The target is a copper chaperone from Halobacteria.

Target sequence: MEQTTLEVDGMACDGCEESVVDALEALSGVSSVTADHESGEVRVEHDEETVDEGTISGTIEDAGYEPAV

Starting minibinder sequence: SPPGAPLWISLLEEVLRLAKATGDKKFFPLIHMIEELIQHIENGELYKARKLLIAMEEYLAKIIPKSESMRRITERAMEVVRRIRREVTRIIQ

All structures and binding effects described here are computed predictions, and none has been measured.

## Step 1: Y59N

Tyr59, in the binder's third helix, rests against the target's Gly10. What does Y59N do?

Result: Predicted binding is improved, and this variant becomes the parent sequence, on which further mutations are made. Asn59 makes no lasting contact, but binder Leu52 now touches target Ala12. Removing the large ring may let the helix settle closer to this target loop.

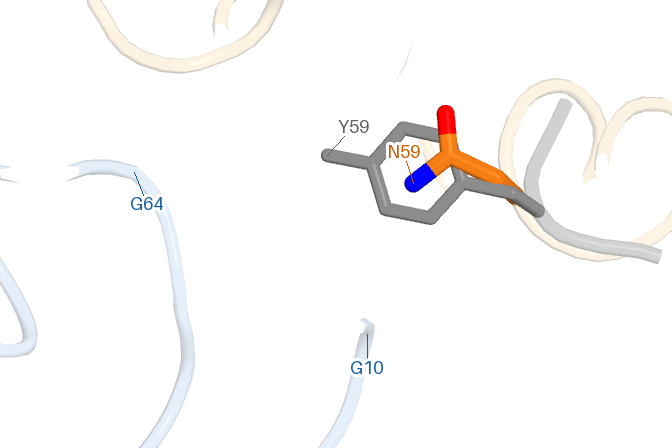
Y59N is shown near target Gly10 and Gly64, with the old side chain gray, the new one orange and target residues blue. In every panel, a dashed line is a polar contact in that particular model; the text counts only contacts that most of the models share.

## Step 2: H32P

His32, in the binder's second helix, lies against target Gly15 and Ser19. How does H32P fare?

Result: The predicted effect is strongly positive, and H32P joins the parent sequence. Pro32 touches target Gly15 and Cys16. Binder Met33 also reaches Cys16, and binder Asn59 gains a hydrogen bond to the backbone of target Gly10. Proline often disrupts helices, but here its compact ring probably allows a closer fit.

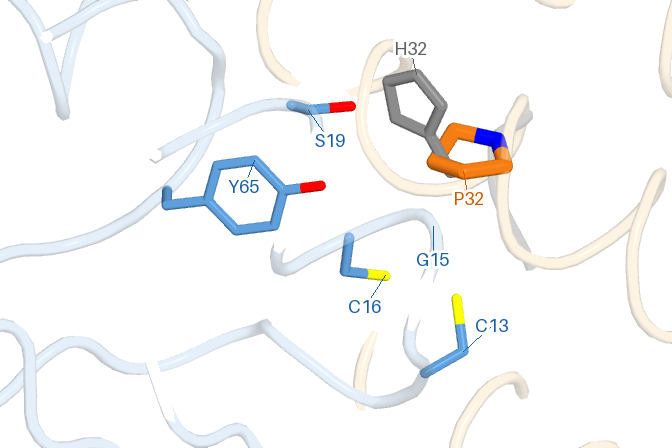
H32P is shown with target Cys13, Gly15, Cys16, Ser19 and Tyr65.

## Step 3: S10R

Ser10, in the binder's first helix, has no stable contact with the target. What follows from S10R?

Result: Predicted binding is essentially unchanged, and the parent sequence stays. Arg10 finds no partner either, probably because it lies too far from the interface.

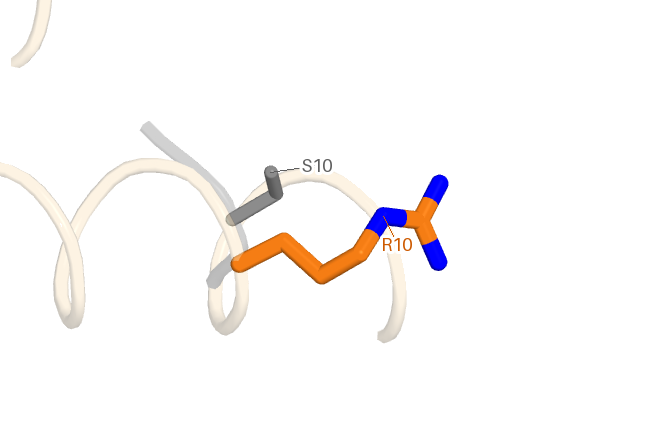
S10R is shown with no target residue near enough to draw.

## Step 4: N59L

Binder Asn59 forms a hydrogen bond with the backbone of target Gly10. What happens when N59L puts a nonpolar side chain there?

Result: The mutation is predicted to be harmless, but brings no gain and is not kept. The hydrogen bond disappears, as does the contact between binder Leu52 and target Ala12. Neither seems essential, which suggests that step 1 owed more to removing tyrosine than to adding asparagine.

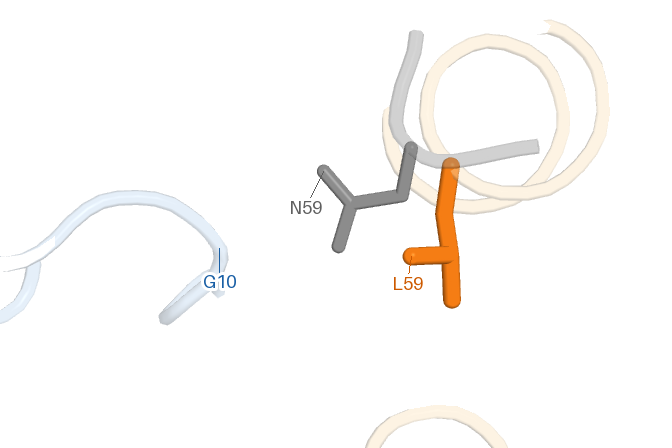
N59L is shown beside target Gly10.

## Step 5: E36H

Glu36, in the binder's second helix, touches target Cys13, hydrogen-bonds to the backbone of Gly15 and sits near Asp14, another negative charge. What is the effect of E36H?

Result: The variant is expected to be a much weaker binder and is dropped. His36 keeps the hydrogen bond and lies against target Cys13, Asp14 and Gly15, so the contacts do not explain the loss. A rigid ring may be awkward here.

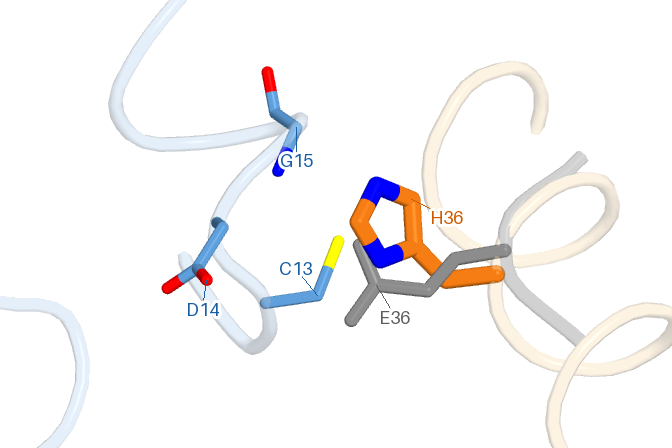
E36H is shown with target Cys13, Asp14 and Gly15.

## Step 6: E36D

E36D shortens the same binder side chain, beside target Cys13, Asp14 and Gly15, while keeping its charge. Does the length matter?

Result: Predicted binding is about the same, so Glu36 stays. Asp36 preserves the Cys13 contact and the bond to Gly15 and is no longer close to Asp14, while binder Leu52 gains a contact with target Cys13. The site appears to accept either acid.

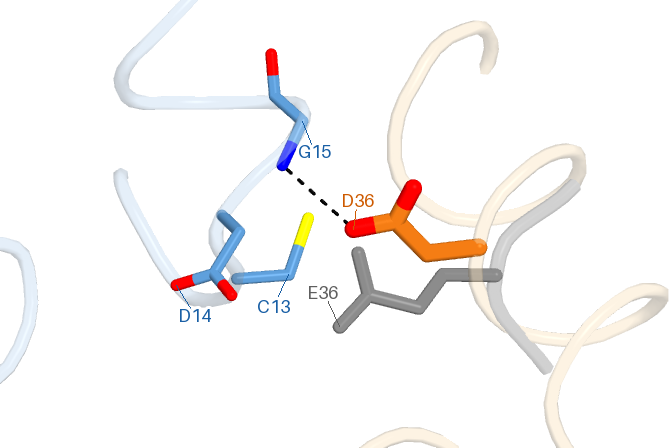
E36D is shown with target Cys13, Asp14 and Gly15.

## Step 7: K25Q/F28I/M33T/N59R

In the binder's second helix, Lys25 forms a salt bridge with target Asp62, Phe28 touches target Ala63, and Met33 touches target Ala12 and Cys16. Binder Asn59 bonds to the target backbone at Gly10. How does K25Q/F28I/M33T/N59R compare with the parent sequence?

Result: Predicted binding is greatly reduced, and the set is discarded. The variant cannot be placed reliably on the target. Losing a charge pair while shrinking two hydrophobic side chains may remove too much support, though no single mutation can be blamed.

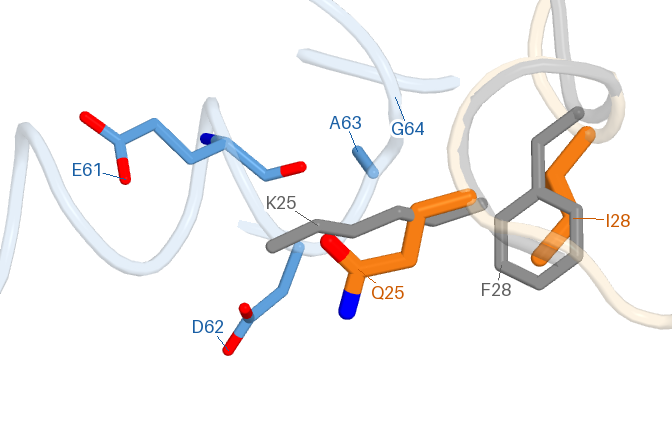
K25Q and F28I are overlaid on the parent's pose, near target Glu61, Asp62, Ala63 and Gly64.

## Step 8: P32Q

Binder Pro32 sits against target Gly15 and Cys16. What comes of P32Q, which introduces a longer, polar residue that favors helices?

Result: The predicted effect is strongly negative, so Pro32 remains. Gln32 touches only Gly15, binder Met33 loses target Cys16, and binder Asn59 loses its bond to target Gly10. The contacts gained in step 2 are undone, suggesting that glutamine, like histidine, holds the surfaces apart.

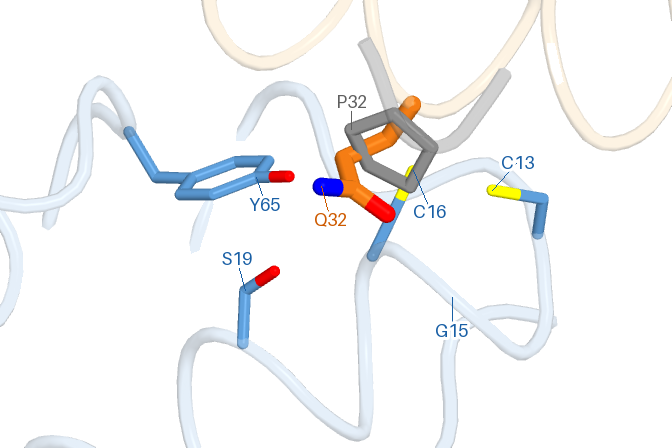
P32Q is shown with target Cys13, Gly15, Cys16, Ser19 and Tyr65.

## Step 9: K25M/P29Y/P32G/K62H

Binder Lys25 and Lys62, the latter in the third helix, form salt bridges with target Asp62 and Asp9, respectively. In the second helix, Pro29 meets target Gly64 and Tyr65, and Pro32 meets target Gly15 and Cys16. What does K25M/P29Y/P32G/K62H do?

Result: The combination is predicted to be very harmful and is not carried forward. No dependable bound arrangement emerges. The lost charges, the bulk of tyrosine and the flexibility of glycine could each contribute, but their effects cannot be separated.

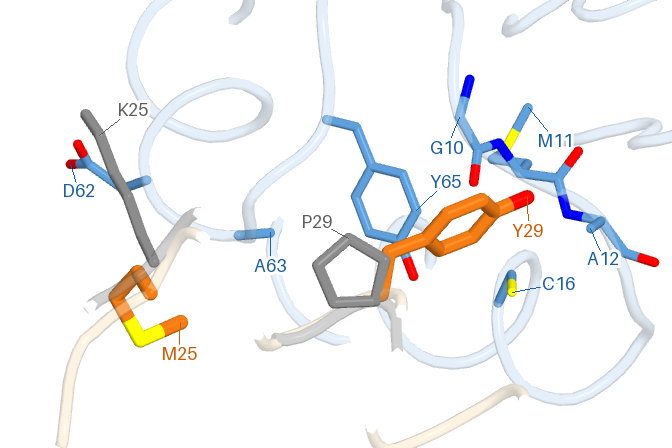
P29Y and K25M are overlaid on the parent's pose, with target Gly10, Met11, Ala12, Cys16, Asp62, Ala63 and Tyr65.

## Step 10: R50H

Arg50, in the binder's third helix, has no regular partner on the target. Does R50H make a difference?

Result: The predicted effect is neutral, and the parent sequence is retained. His50 does not engage the target either, which probably explains the indifference.

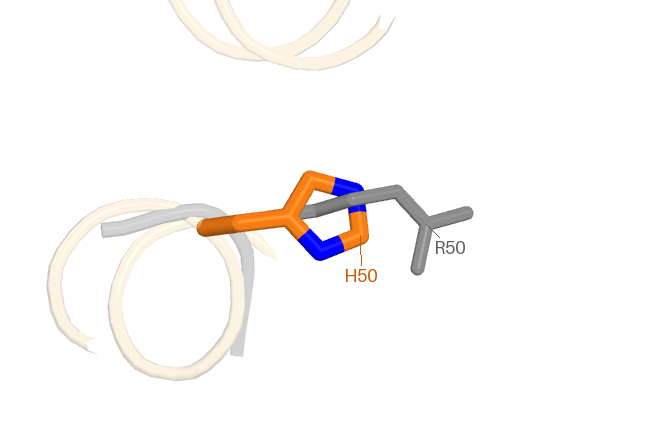
R50H is shown with no target residue within drawing range.

## Step 11: K25R

Binder Lys25 lies against target Asp62 and pairs with its charge. How does K25R, which substitutes another positive residue, fare?

Result: Predicted binding is effectively unchanged, and Lys25 stays. Arg25 touches target Glu61 and Asp62 and hydrogen-bonds to the Glu61 backbone. These contacts may make up for the salt bridge, which is no longer seen.

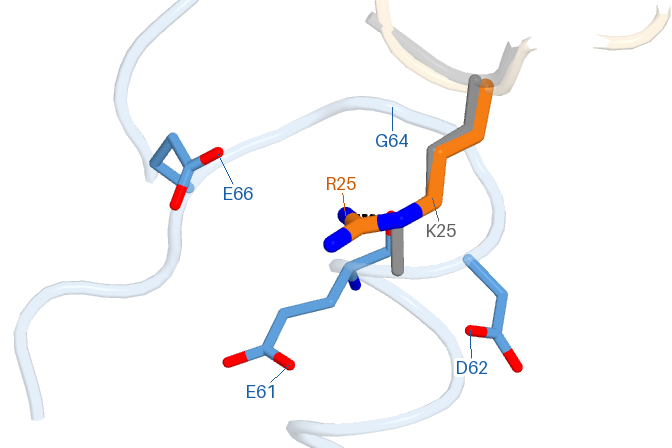
K25R is shown with target Glu61, Asp62, Gly64 and Glu66.

## Step 12: P29L

Binder Pro29 rests on the target loop at Gly64 and Tyr65. What happens with the larger hydrophobic side chain of P29L?

Result: A much weaker binder is expected, so Pro29 is kept. Leu29 touches Tyr65 but not Gly64, and binder Met33 loses target Ala12. Glycine leaves its backbone open to close approach, and leucine probably projects too far to sit snugly there.

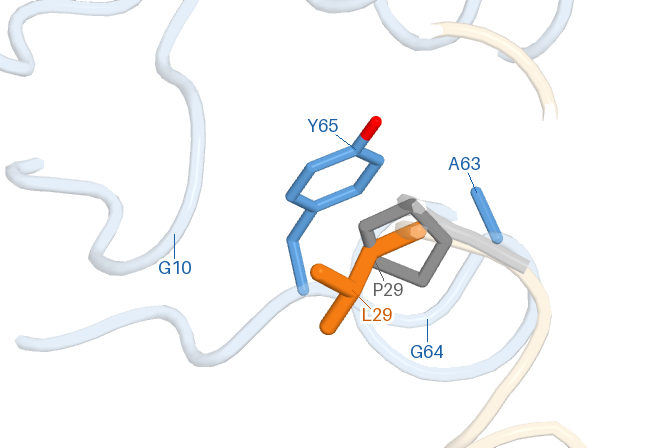
P29L is shown with target Gly10, Ala63, Gly64 and Tyr65.

## Step 13: K25D/M33K/K51L/L52R

Binder Lys25 pairs with target Asp62, and Lys51, in the third helix, pairs with target Glu38. Binder Met33 and Leu52 both touch target Ala12, with Met33 also reaching Cys16. What is the effect of K25D/M33K/K51L/L52R?

Result: Predicted binding is sharply reduced, and the parent sequence stands. The variant's position on the target is uncertain. Plausibly, Asp25 repels target Asp62, while Lys33 and Arg52 bring charge into a nonpolar contact, but this step isolates none of them.

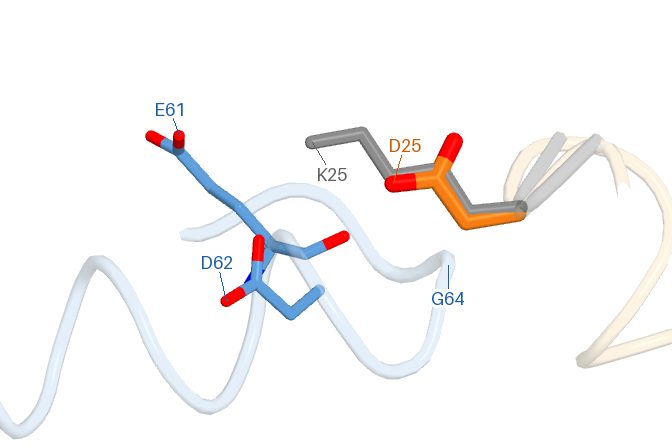
K25D is overlaid on the parent's pose, near target Glu61, Asp62 and Gly64.

## Step 14: I9V/D24E/E36K/I64R

The binder's Ile9, in the first helix, and its loop residues Asp24 and Ile64 make no persistent target contacts. Its Glu36 touches target Cys13, bonds to the Gly15 backbone and lies near Asp14. What follows from I9V/D24E/E36K/I64R?

Result: The variant is expected to be a stronger binder, and all four mutations enter the parent sequence. Lys36 keeps the Cys13 contact, gives up the bond to Gly15 and forms a salt bridge with Asp14. The other three residues still do not engage the target. Turning repulsion into attraction is a plausible reason for the gain, but E36K is not tested alone, so the credit belongs to the set.

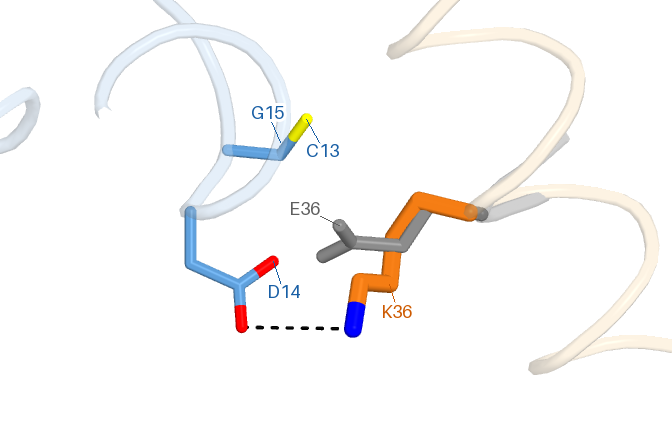
E36K is shown with target Cys13, Asp14 and Gly15.

## Step 15: K36R

Binder Lys36 now touches target Cys13 and pairs with Asp14. What does K36R, which preserves the charge, do?

Result: The mutation is predicted to be very harmful, and Lys36 stays. There is no trustworthy complex from which to read new contacts. Since histidine also fares badly here, the site may disfavor broad, flat nitrogen-bearing groups, and positive charge alone appears insufficient.

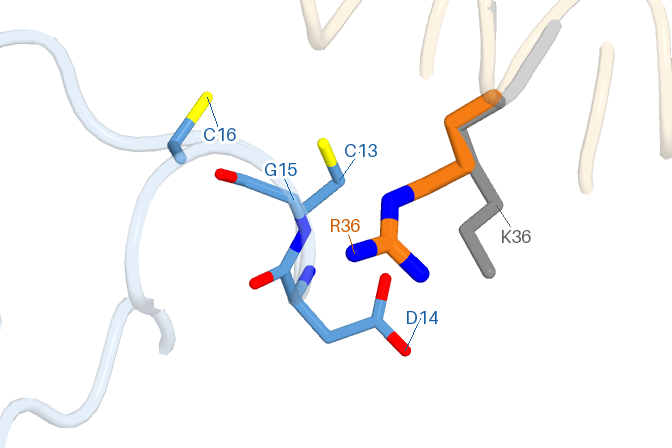
K36R is overlaid on the parent's pose, with target Cys13, Asp14, Gly15 and Cys16.

## Step 16: K51E

Binder Lys51 forms a salt bridge with target Glu38. What happens when K51E reverses its charge?

Result: Predicted binding is roughly unchanged, and the mutation is not adopted. Glu51 has no lasting contact with the target. The salt bridge seems to add little, perhaps because water competes for both charges.

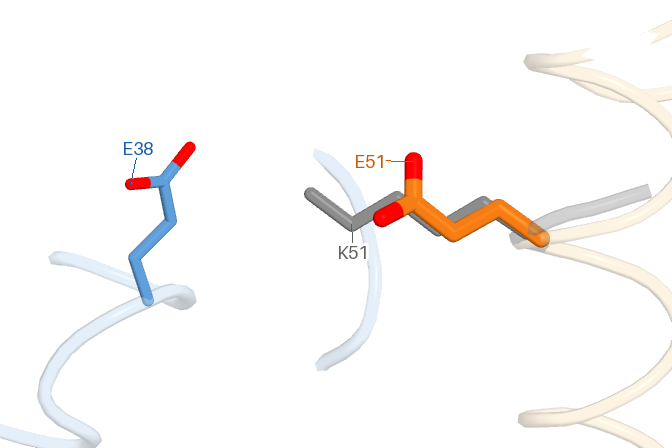
K51E is shown beside target Glu38.

## The final design and what the target favors

The best design comes from step 14 and carries I9V/D24E/H32P/E36K/Y59N/I64R. Its predicted binding is greatly improved over the start, and its interface is modelled with confidence.

Final sequence: SPPGAPLWVSLLEEVLRLAKATGEKKFFPLIPMIEKLIQHIENGELYKARKLLIAMEENLAKIRPKSESMRRITERAMEVVRRIRREVTRIIQ

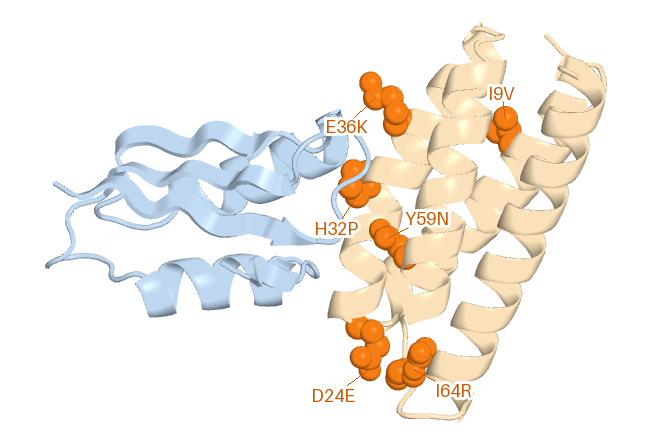
The final complex is shown with the target pale blue, the binder pale orange and side chains that differ from the start as orange spheres.

The predictions favor a binder whose second helix fits closely against the target, with compact residues opposite the target's glycines: Pro29 at Gly64 and Tyr65, and Pro32 at Gly15 and Cys16. Leucine at binder position 29 and histidine or glutamine at 32 are best avoided. Nearby, binder Phe28 covers target Ala63, and Met33 covers target Ala12 and Cys16. Keeping both hydrophobic seems prudent, although they are changed only in combinations.

Around this center, the best design meets the target's acids with lysines. Binder Lys36 faces target Asp14, at a position where either acid is tolerated but histidine and arginine are strongly disfavored. At binder position 25, lysine and arginine serve about equally beside target Asp62, and every variant lacking that positive charge fares badly, though always with other mutations present. Binder Lys26 and Lys62 pair with target Glu66 and Asp9, but their individual worth is untested.

The predictions are more permissive elsewhere on the binder. Position 59 favors asparagine over tyrosine and accepts leucine as well, the Lys51 salt bridge appears dispensable, and the mutations tried at positions 10 and 50, away from the interface, make little difference.